The surface this nanobody covers is made mostly of β-strands, where hydrophobic side chains lie among charged ones, with a little loop also included. It belongs to an archaeal ribosome maturation protein SDO1/SBDS C-terminal domain-containing protein. Every structure and every verdict on binding here comes from computation, not from experiment.

Target sequence: MIPLSFEPIRIAFRIPAEAYGGAGKLLRKYMDKEEWLSNGDWACIIECPPGYASSLIGKVNGITNKAEIKEL

Starting nanobody: QVQLVESGGGLVQAGGSLRLSCAASRRTSSIEEMAWFRQAPGKEREFVAKIDVDSGEKTYGDSVKGRFTISRDKGKNTVYLQMDSLKPEDTAVYYCAANVFKDIGDGASDYLYWGQGTQVTVSS

Predicted starting complex, target first:
Amino acid sequence: MIPLSFEPIRIAFRIPAEAYGGAGKLLRKYMDKEEWLSNGDWACIIECPPGYASSLIGKVNGITNKAEIKEL
Amino acid sequence: QVQLVESGGGLVQAGGSLRLSCAASRRTSSIEEMAWFRQAPGKEREFVAKIDVDSGEKTYGDSVKGRFTISRDKGKNTVYLQMDSLKPEDTAVYYCAANVFKDIGDGASDYLYWGQGTQVTVSS
Repeated sequence: MIPLSFEPIRIAFRIPAEAYGGAGKLLRKYMDKEEWLSNGDWACIIECPPGYASSLIGKVNGITNKAEIKEL
Repeated sequence: QVQLVESGGGLVQAGGSLRLSCAASRRTSSIEEMAWFRQAPGKEREFVAKIDVDSGEKTYGDSVKGRFTISRDKGKNTVYLQMDSLKPEDTAVYYCAANVFKDIGDGASDYLYWGQGTQVTVSS
């Protein structure tokens, strides 16, 4: 028996508007919620398998060095 | 998933007081700010107050400054809104909201987590 659940993890991203095209395309597949913030940044929360987190974070950091990223 | 549950709403006479509570479930350590908004019938949601969960720093909307006080209970992951000197124009559904980032604005679009709301009715 497997004691592990198939619990996904959640990651919050705050992305500058100029990087939305690349980051949005990348993250859309995992999207739980998103909002355009009043300062123009795009914020989202994704849900993904635990093993995907470092790859997705790395790809976002490859698109912009100004993302704020927080594992929830 | 963060869940926010408001309580404490009700009917009160003008000049009276009410205290609202908002309890945050699971992963409250990821929450940076908690806020109260309100929405009267036919109006957009209006910012009421927010508090930085760690520092306790507070911000108020102009219409409630001096009458409402936001506070927190660190041990219970609960935020409160003490509403004094209530007026009929304070009648609204009051919503708890939460942010996981700091330095976000005071608009409803700046908040990703929302409670279901609690009704406050102030009679004249």

Residues are numbered sequentially along each chain, not by an antibody scheme. At the start, CDR3 supplies most of the interface. Binder F101 rests against target A12, F13, R14 and E68, while its neighbours V100 and K102 form backbone hydrogen bonds to target K70 and R14. Binder D110 hydrogen-bonds to target S38, and binder L112 and Y113 meet target I45. From CDR1, E32 forms a salt bridge with target K70. Each step is judged against the reference, the best design so far.

## Step 1: G105S

Changing CDR3 by G105S sends computed binding sharply down. The glycine only grazes target S38, yet with serine the nanobody cannot be placed reliably on the target. Glycine allows backbone angles that other residues resist, so the loop may need that freedom here. The starting design remains the reference.

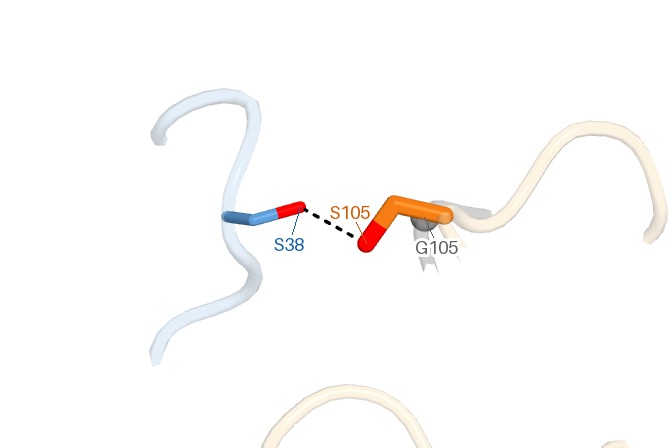
G105S beside target S38, with the old side chain in gray, the new one in orange and target residues in blue. Dashes in these pictures mark polar contacts in a single prediction; the description keeps to bonds found in a majority of the models.

## Step 2: S29D and S109N

With S29D in CDR1 and S109N in CDR3, computed binding goes up. Binder position 29 has no lasting target contact in either form. Binder S109 only brushes target E35, W36 and L37, whereas the longer asparagine hydrogen-bonds to the W36 backbone. Binder L112 also gains contact with target E34. An amide suits the exposed backbone of a strand, which may explain the gain, although the changes are not tested separately. Both enter the reference.

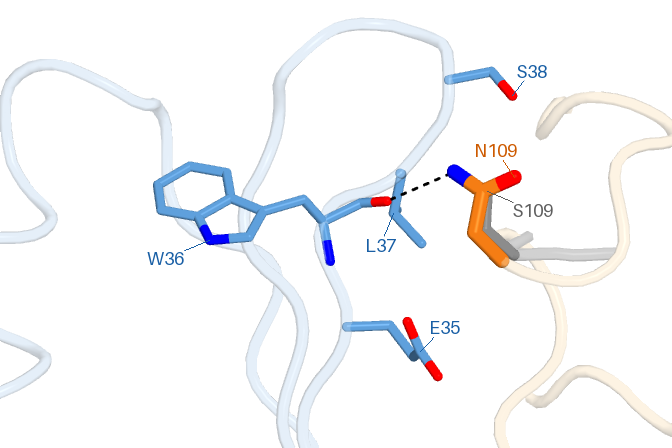
S109N with target E35, W36, L37 and S38.

## Step 3: G107E and D110E

The CDR3 pair G107E and D110E takes computed binding far down. In the reference, binder G107 skims target S38, while binder D110 lies against that serine and hydrogen-bonds to its side chain and backbone. The variant has no dependable modelled complex. A longer acid at 110 might overshoot the serine, or glutamate at 107 might disturb the loop. Neither is kept.

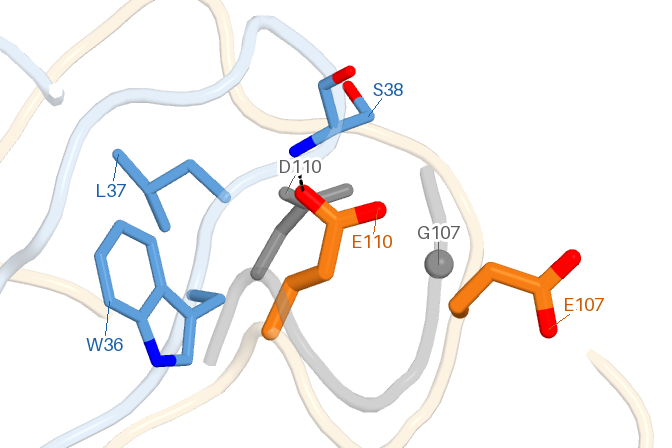
G107E and D110E with target W36, L37 and S38.

## Step 4: G107N and Y113W

After G107N and Y113W, both in CDR3, computed binding stays about level. Binder N107 gains a hydrogen bond to target S38. The larger ring at binder 113 keeps target I45 but trades K33 for L72. Binder L112 gains a backbone hydrogen bond to target K33 and loses contact with E34. These exchanges may cancel out, and the reference stands.

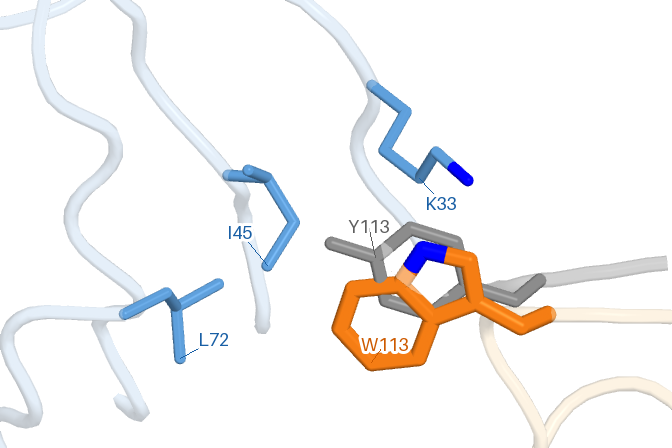
Y113W with target K33, I45 and L72.

## Step 5: L112P and Y113L

When L112P and Y113L alter the end of CDR3, computed binding goes down steeply. In the reference, binder L112 lies across target K33, E34, E35 and I45, and binder Y113 meets K33 and I45. No trustworthy arrangement emerges for the variant, which is dropped. Proline restricts the backbone and leucine lacks tyrosine's broad ring, so either could upset this patch.

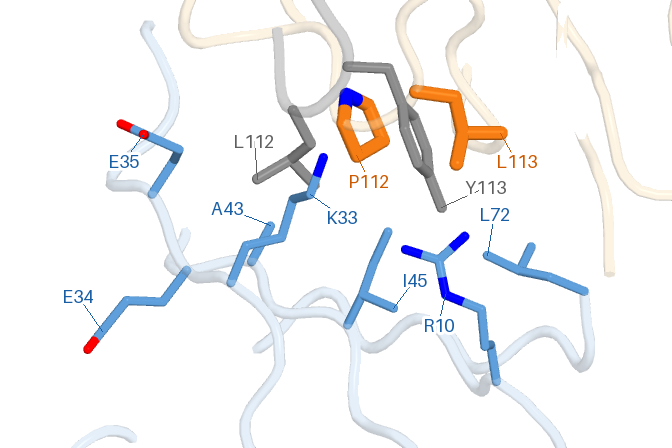
L112P and Y113L with target residues including K33, E34, E35 and I45.

## Step 6: I104W and Y111N

Combining I104W with Y111N in CDR3 drives computed binding far down. The original contacts are slight: binder I104 with target R14 and L37, and binder Y111 with target E35. The variant's placement is too uncertain to show new ones. Tryptophan may be too bulky, or the tyrosine may help support the loop. The reference is unchanged.

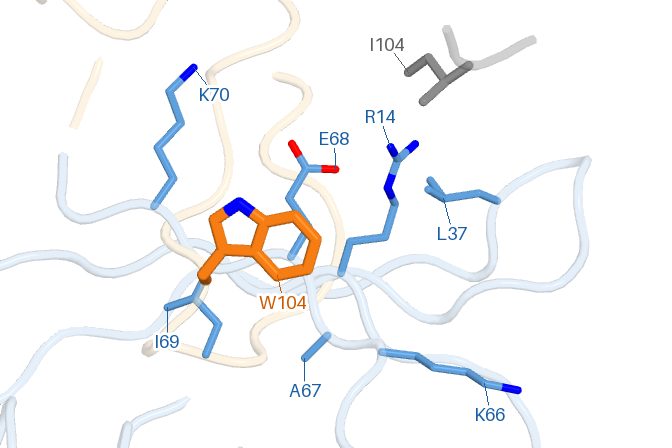
I104W, with the variant overlaid on the earlier pose, near target residues including R14, L37 and E68.

## Step 7: F101Y and K102R

With F101Y and K102R in CDR3, computed binding goes down by a wide margin. In the reference, binder F101 sits against target A12, F13, R14 and E68, and binder K102 makes a backbone hydrogen bond to R14. The variant finds no convincing fit and is set aside. Both changes look conservative, but tyrosine adds a hydroxyl that needs room and a polar partner, and arginine has a bulkier tip. This step alone cannot tell their effects apart.

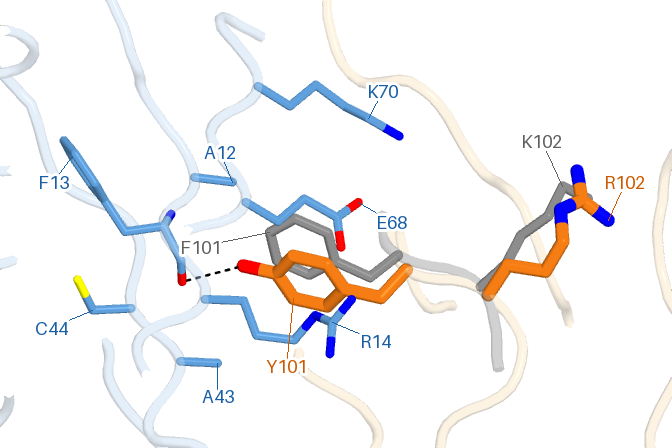
F101Y and K102R with target residues including A12, F13, R14 and E68.

## Step 8: I104K and D110A

The CDR3 changes I104K and D110A push computed binding sharply down, and no reliable complex is predicted. Alanine lacks the carboxylate that suits binder D110 to hydrogen bonding with target S38. Lysine puts a charge where binder I104 lightly meets target L37 and the positive R14. Either could be responsible, and neither is carried forward.

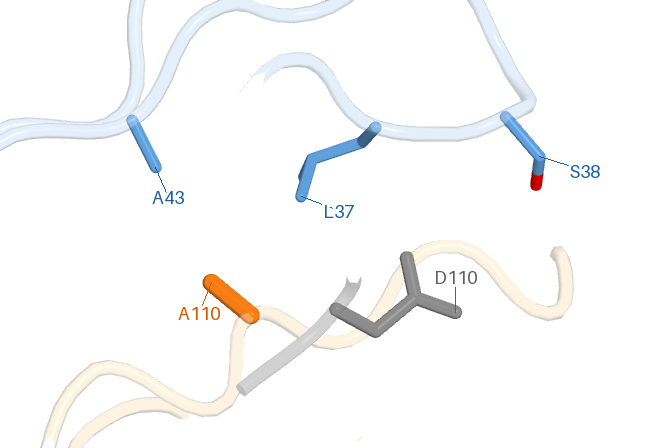
D110A with target L37, S38 and A43.

## Step 9: K102R

With K102R alone, computed binding goes up. Lysine and arginine at this CDR3 position make the same backbone hydrogen bond to target R14, so the contacts do not explain the gain. The result does suggest that F101Y, alone or in combination, causes the loss in step 7. R102 joins the reference.

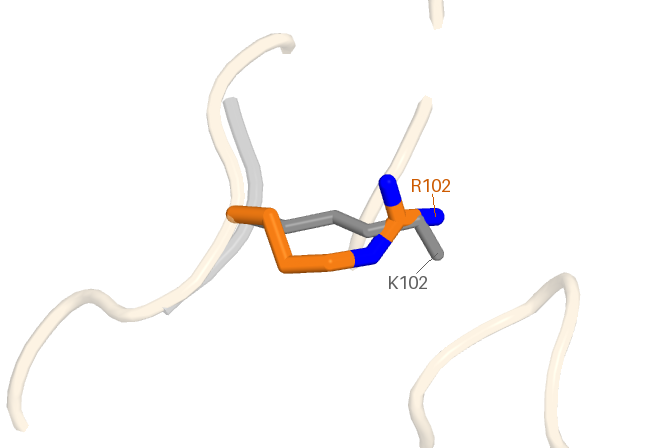
K102R, with no target residue near enough to draw.

## Step 10: V53I and N109S

Pairing V53I in CDR2 with N109S in CDR3 brings computed binding a long way down. Binder position 53 makes no stable target contact before or after, and serine at 109 here keeps the hydrogen bond to the target W36 backbone. The contacts leave the loss unexplained, and they caution against crediting that bond alone for step 2. The reference keeps V53 and N109.

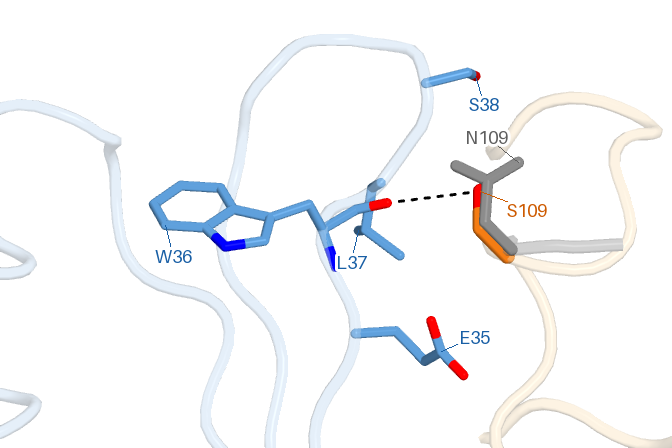
N109S with target E35, W36, L37 and S38.

## Step 11: M34T

The CDR1 change M34T leaves computed binding essentially unchanged. Neither methionine nor the smaller, more polar threonine engages the target steadily, which fits a neutral result. The reference retains M34.

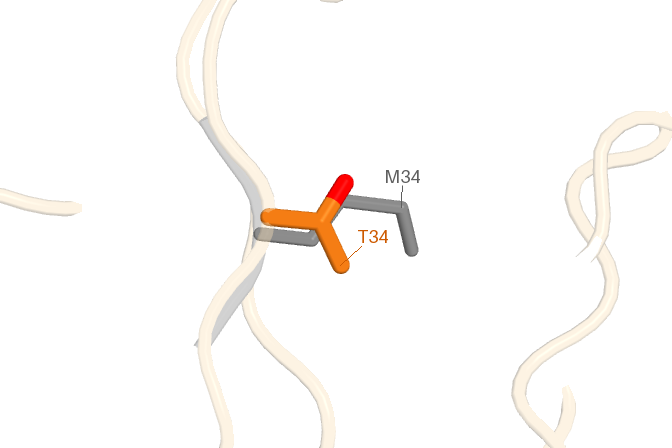
M34T, with no target residue close enough to show.

## Step 12: I104G and L112Y

Under I104G and L112Y in CDR3, computed binding goes down heavily. Binder 104 stays marginal, grazing target E35 and L37 instead of R14 and L37. Binder Y112 keeps target K33 and I45, gives up E34 and E35, and hydrogen-bonds to target R10 and D32.

The whole nanobody also shifts. Its V100 and F101 gain packing against target K70, but hydrogen bonds are lost from binder S30 to target K70 and from binder N109 and D110 to the backbones of target W36 and S38. Binder E32 also ends up near the like-charged target E68. The new contacts apparently fail to repay these costs, and the reference stands.

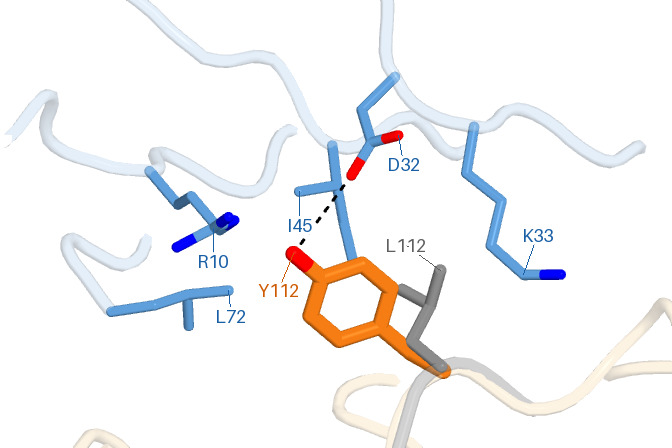
L112Y, with the old binder overlaid on the new pose, near target R10, D32, K33, I45 and L72.

## Step 13: V100W and N109R

Introducing V100W and N109R into CDR3 sends computed binding far down. In the reference, binder V100 touches target L72 and makes a backbone hydrogen bond to K70, while binder N109 bonds to the target W36 backbone. The variant cannot be positioned with confidence and is discarded. Either larger side chain might prevent the close approach these bonds require.

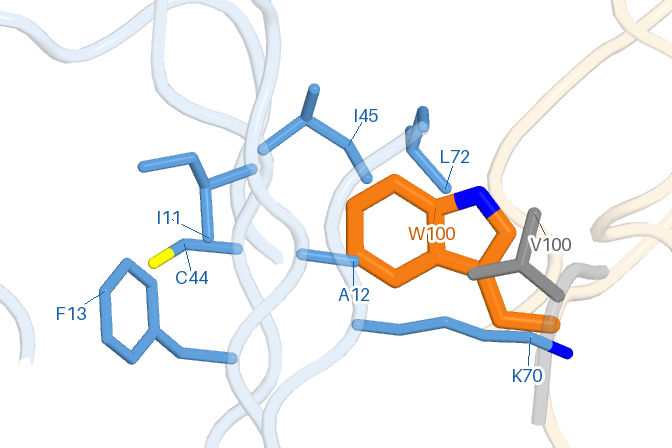
V100W, with the variant overlaid on the earlier pose, near target residues including A12, I45, K70 and L72.

## Step 14: Y113T

With Y113T at the end of CDR3, computed binding goes down. The tyrosine leans on target K33, whereas threonine scarcely reaches target K33 and I45. Binder L112 gains a backbone hydrogen bond to K33 and contact with target A43, without making up the difference. Since tryptophan is tolerated in step 4, a large ring seems useful here. Y113 stays.

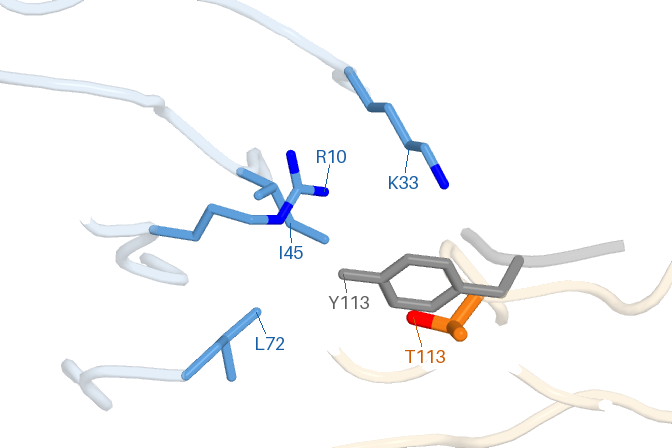
Y113T with target R10, K33, I45 and L72.

## Step 15: E33I and D106T

With E33I in CDR1 and D106T in CDR3, computed binding goes up sharply. Neither position holds a steady target contact before or after. Elsewhere, binder F101 extends its packing to target A43 and K70, while binder V100 loses its packing with target L72 and binder L112 with target K33. The effect appears indirect: replacing these acids may reshape the loops or reduce repulsion from the target's glutamates. Neither change can be credited alone, and both enter the reference.

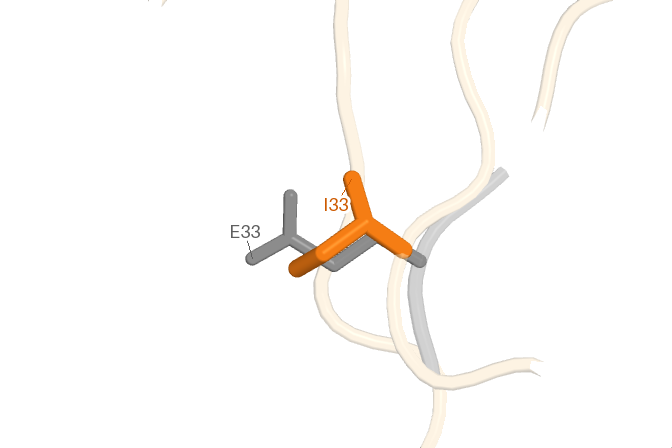
E33I, with no target residue within drawing range.

## Step 16: F101I and Y111V

The CDR3 changes F101I and Y111V take computed binding steeply down. In the reference, binder F101 spans target A12, F13, R14, A43, E68 and K70, while binder Y111 only brushes target E35. The variant yields no credible complex and is not kept. Isoleucine probably cannot fill the flat ring's place, although losing Y111 may also matter, as it may in step 6.

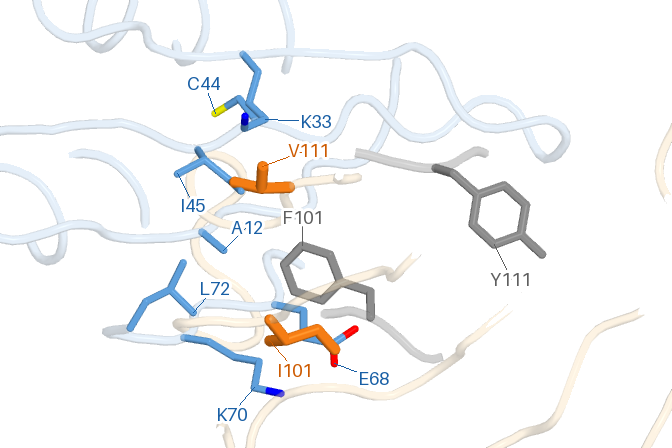
F101I and Y111V, with the variant overlaid on the earlier pose, near target residues including A12, I45, E68 and K70.

## What the predictions favor

The best design is the reference from step 15, carrying S29D, E33I, K102R, D106T and S109N. Its computed binding is far above that of the start, and its interface is predicted with confidence.

Final nanobody: QVQLVESGGGLVQAGGSLRLSCAASRRTDSIEIMAWFRQAPGKEREFVAKIDVDSGEKTYGDSVKGRFTISRDKGKNTVYLQMDSLKPEDTAVYYCAANVFRDIGTGANDYLYWGQGTQVTVSS

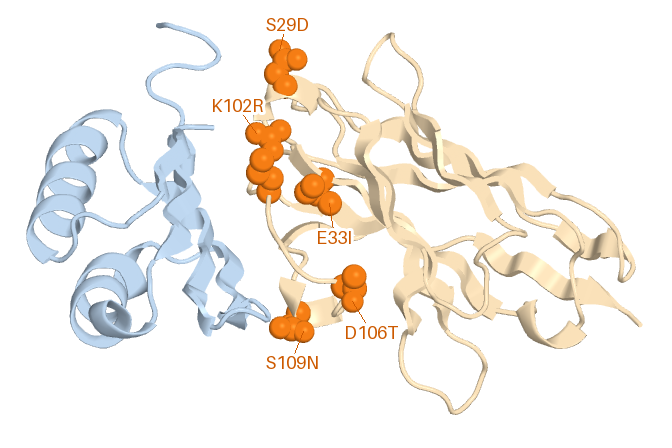
The final complex, with the target in pale blue, the binder in pale orange and side chains that differ from the start as orange spheres.

The predictions favor a CDR3 centred on phenylalanine at 101, flanked by backbone hydrogen bonds from binder V100 to target K70 and from binder R102 and D103 to target R14. Arginine is preferred to lysine at 102. Compact polar side chains, binder N109 and D110, suit the target W36 backbone and S38. Leucine at binder 112 and an aromatic ring at 113 cover the patch around target I45, while CDR1 holds target K70 through S30 and the acidic E32. Away from direct contact, the uncharged binder pair I33 and T106 is favored over the original acids.

The predictions argue against serine at binder 105 and threonine at 113. They also disfavor every variant that replaces binder V100, F101, I104, D110, Y111 or L112, although those changes all come in pairs, so individual blame is uncertain. Even CDR3 residues with little target contact deserve care, probably because they shape the loop that carries the interface.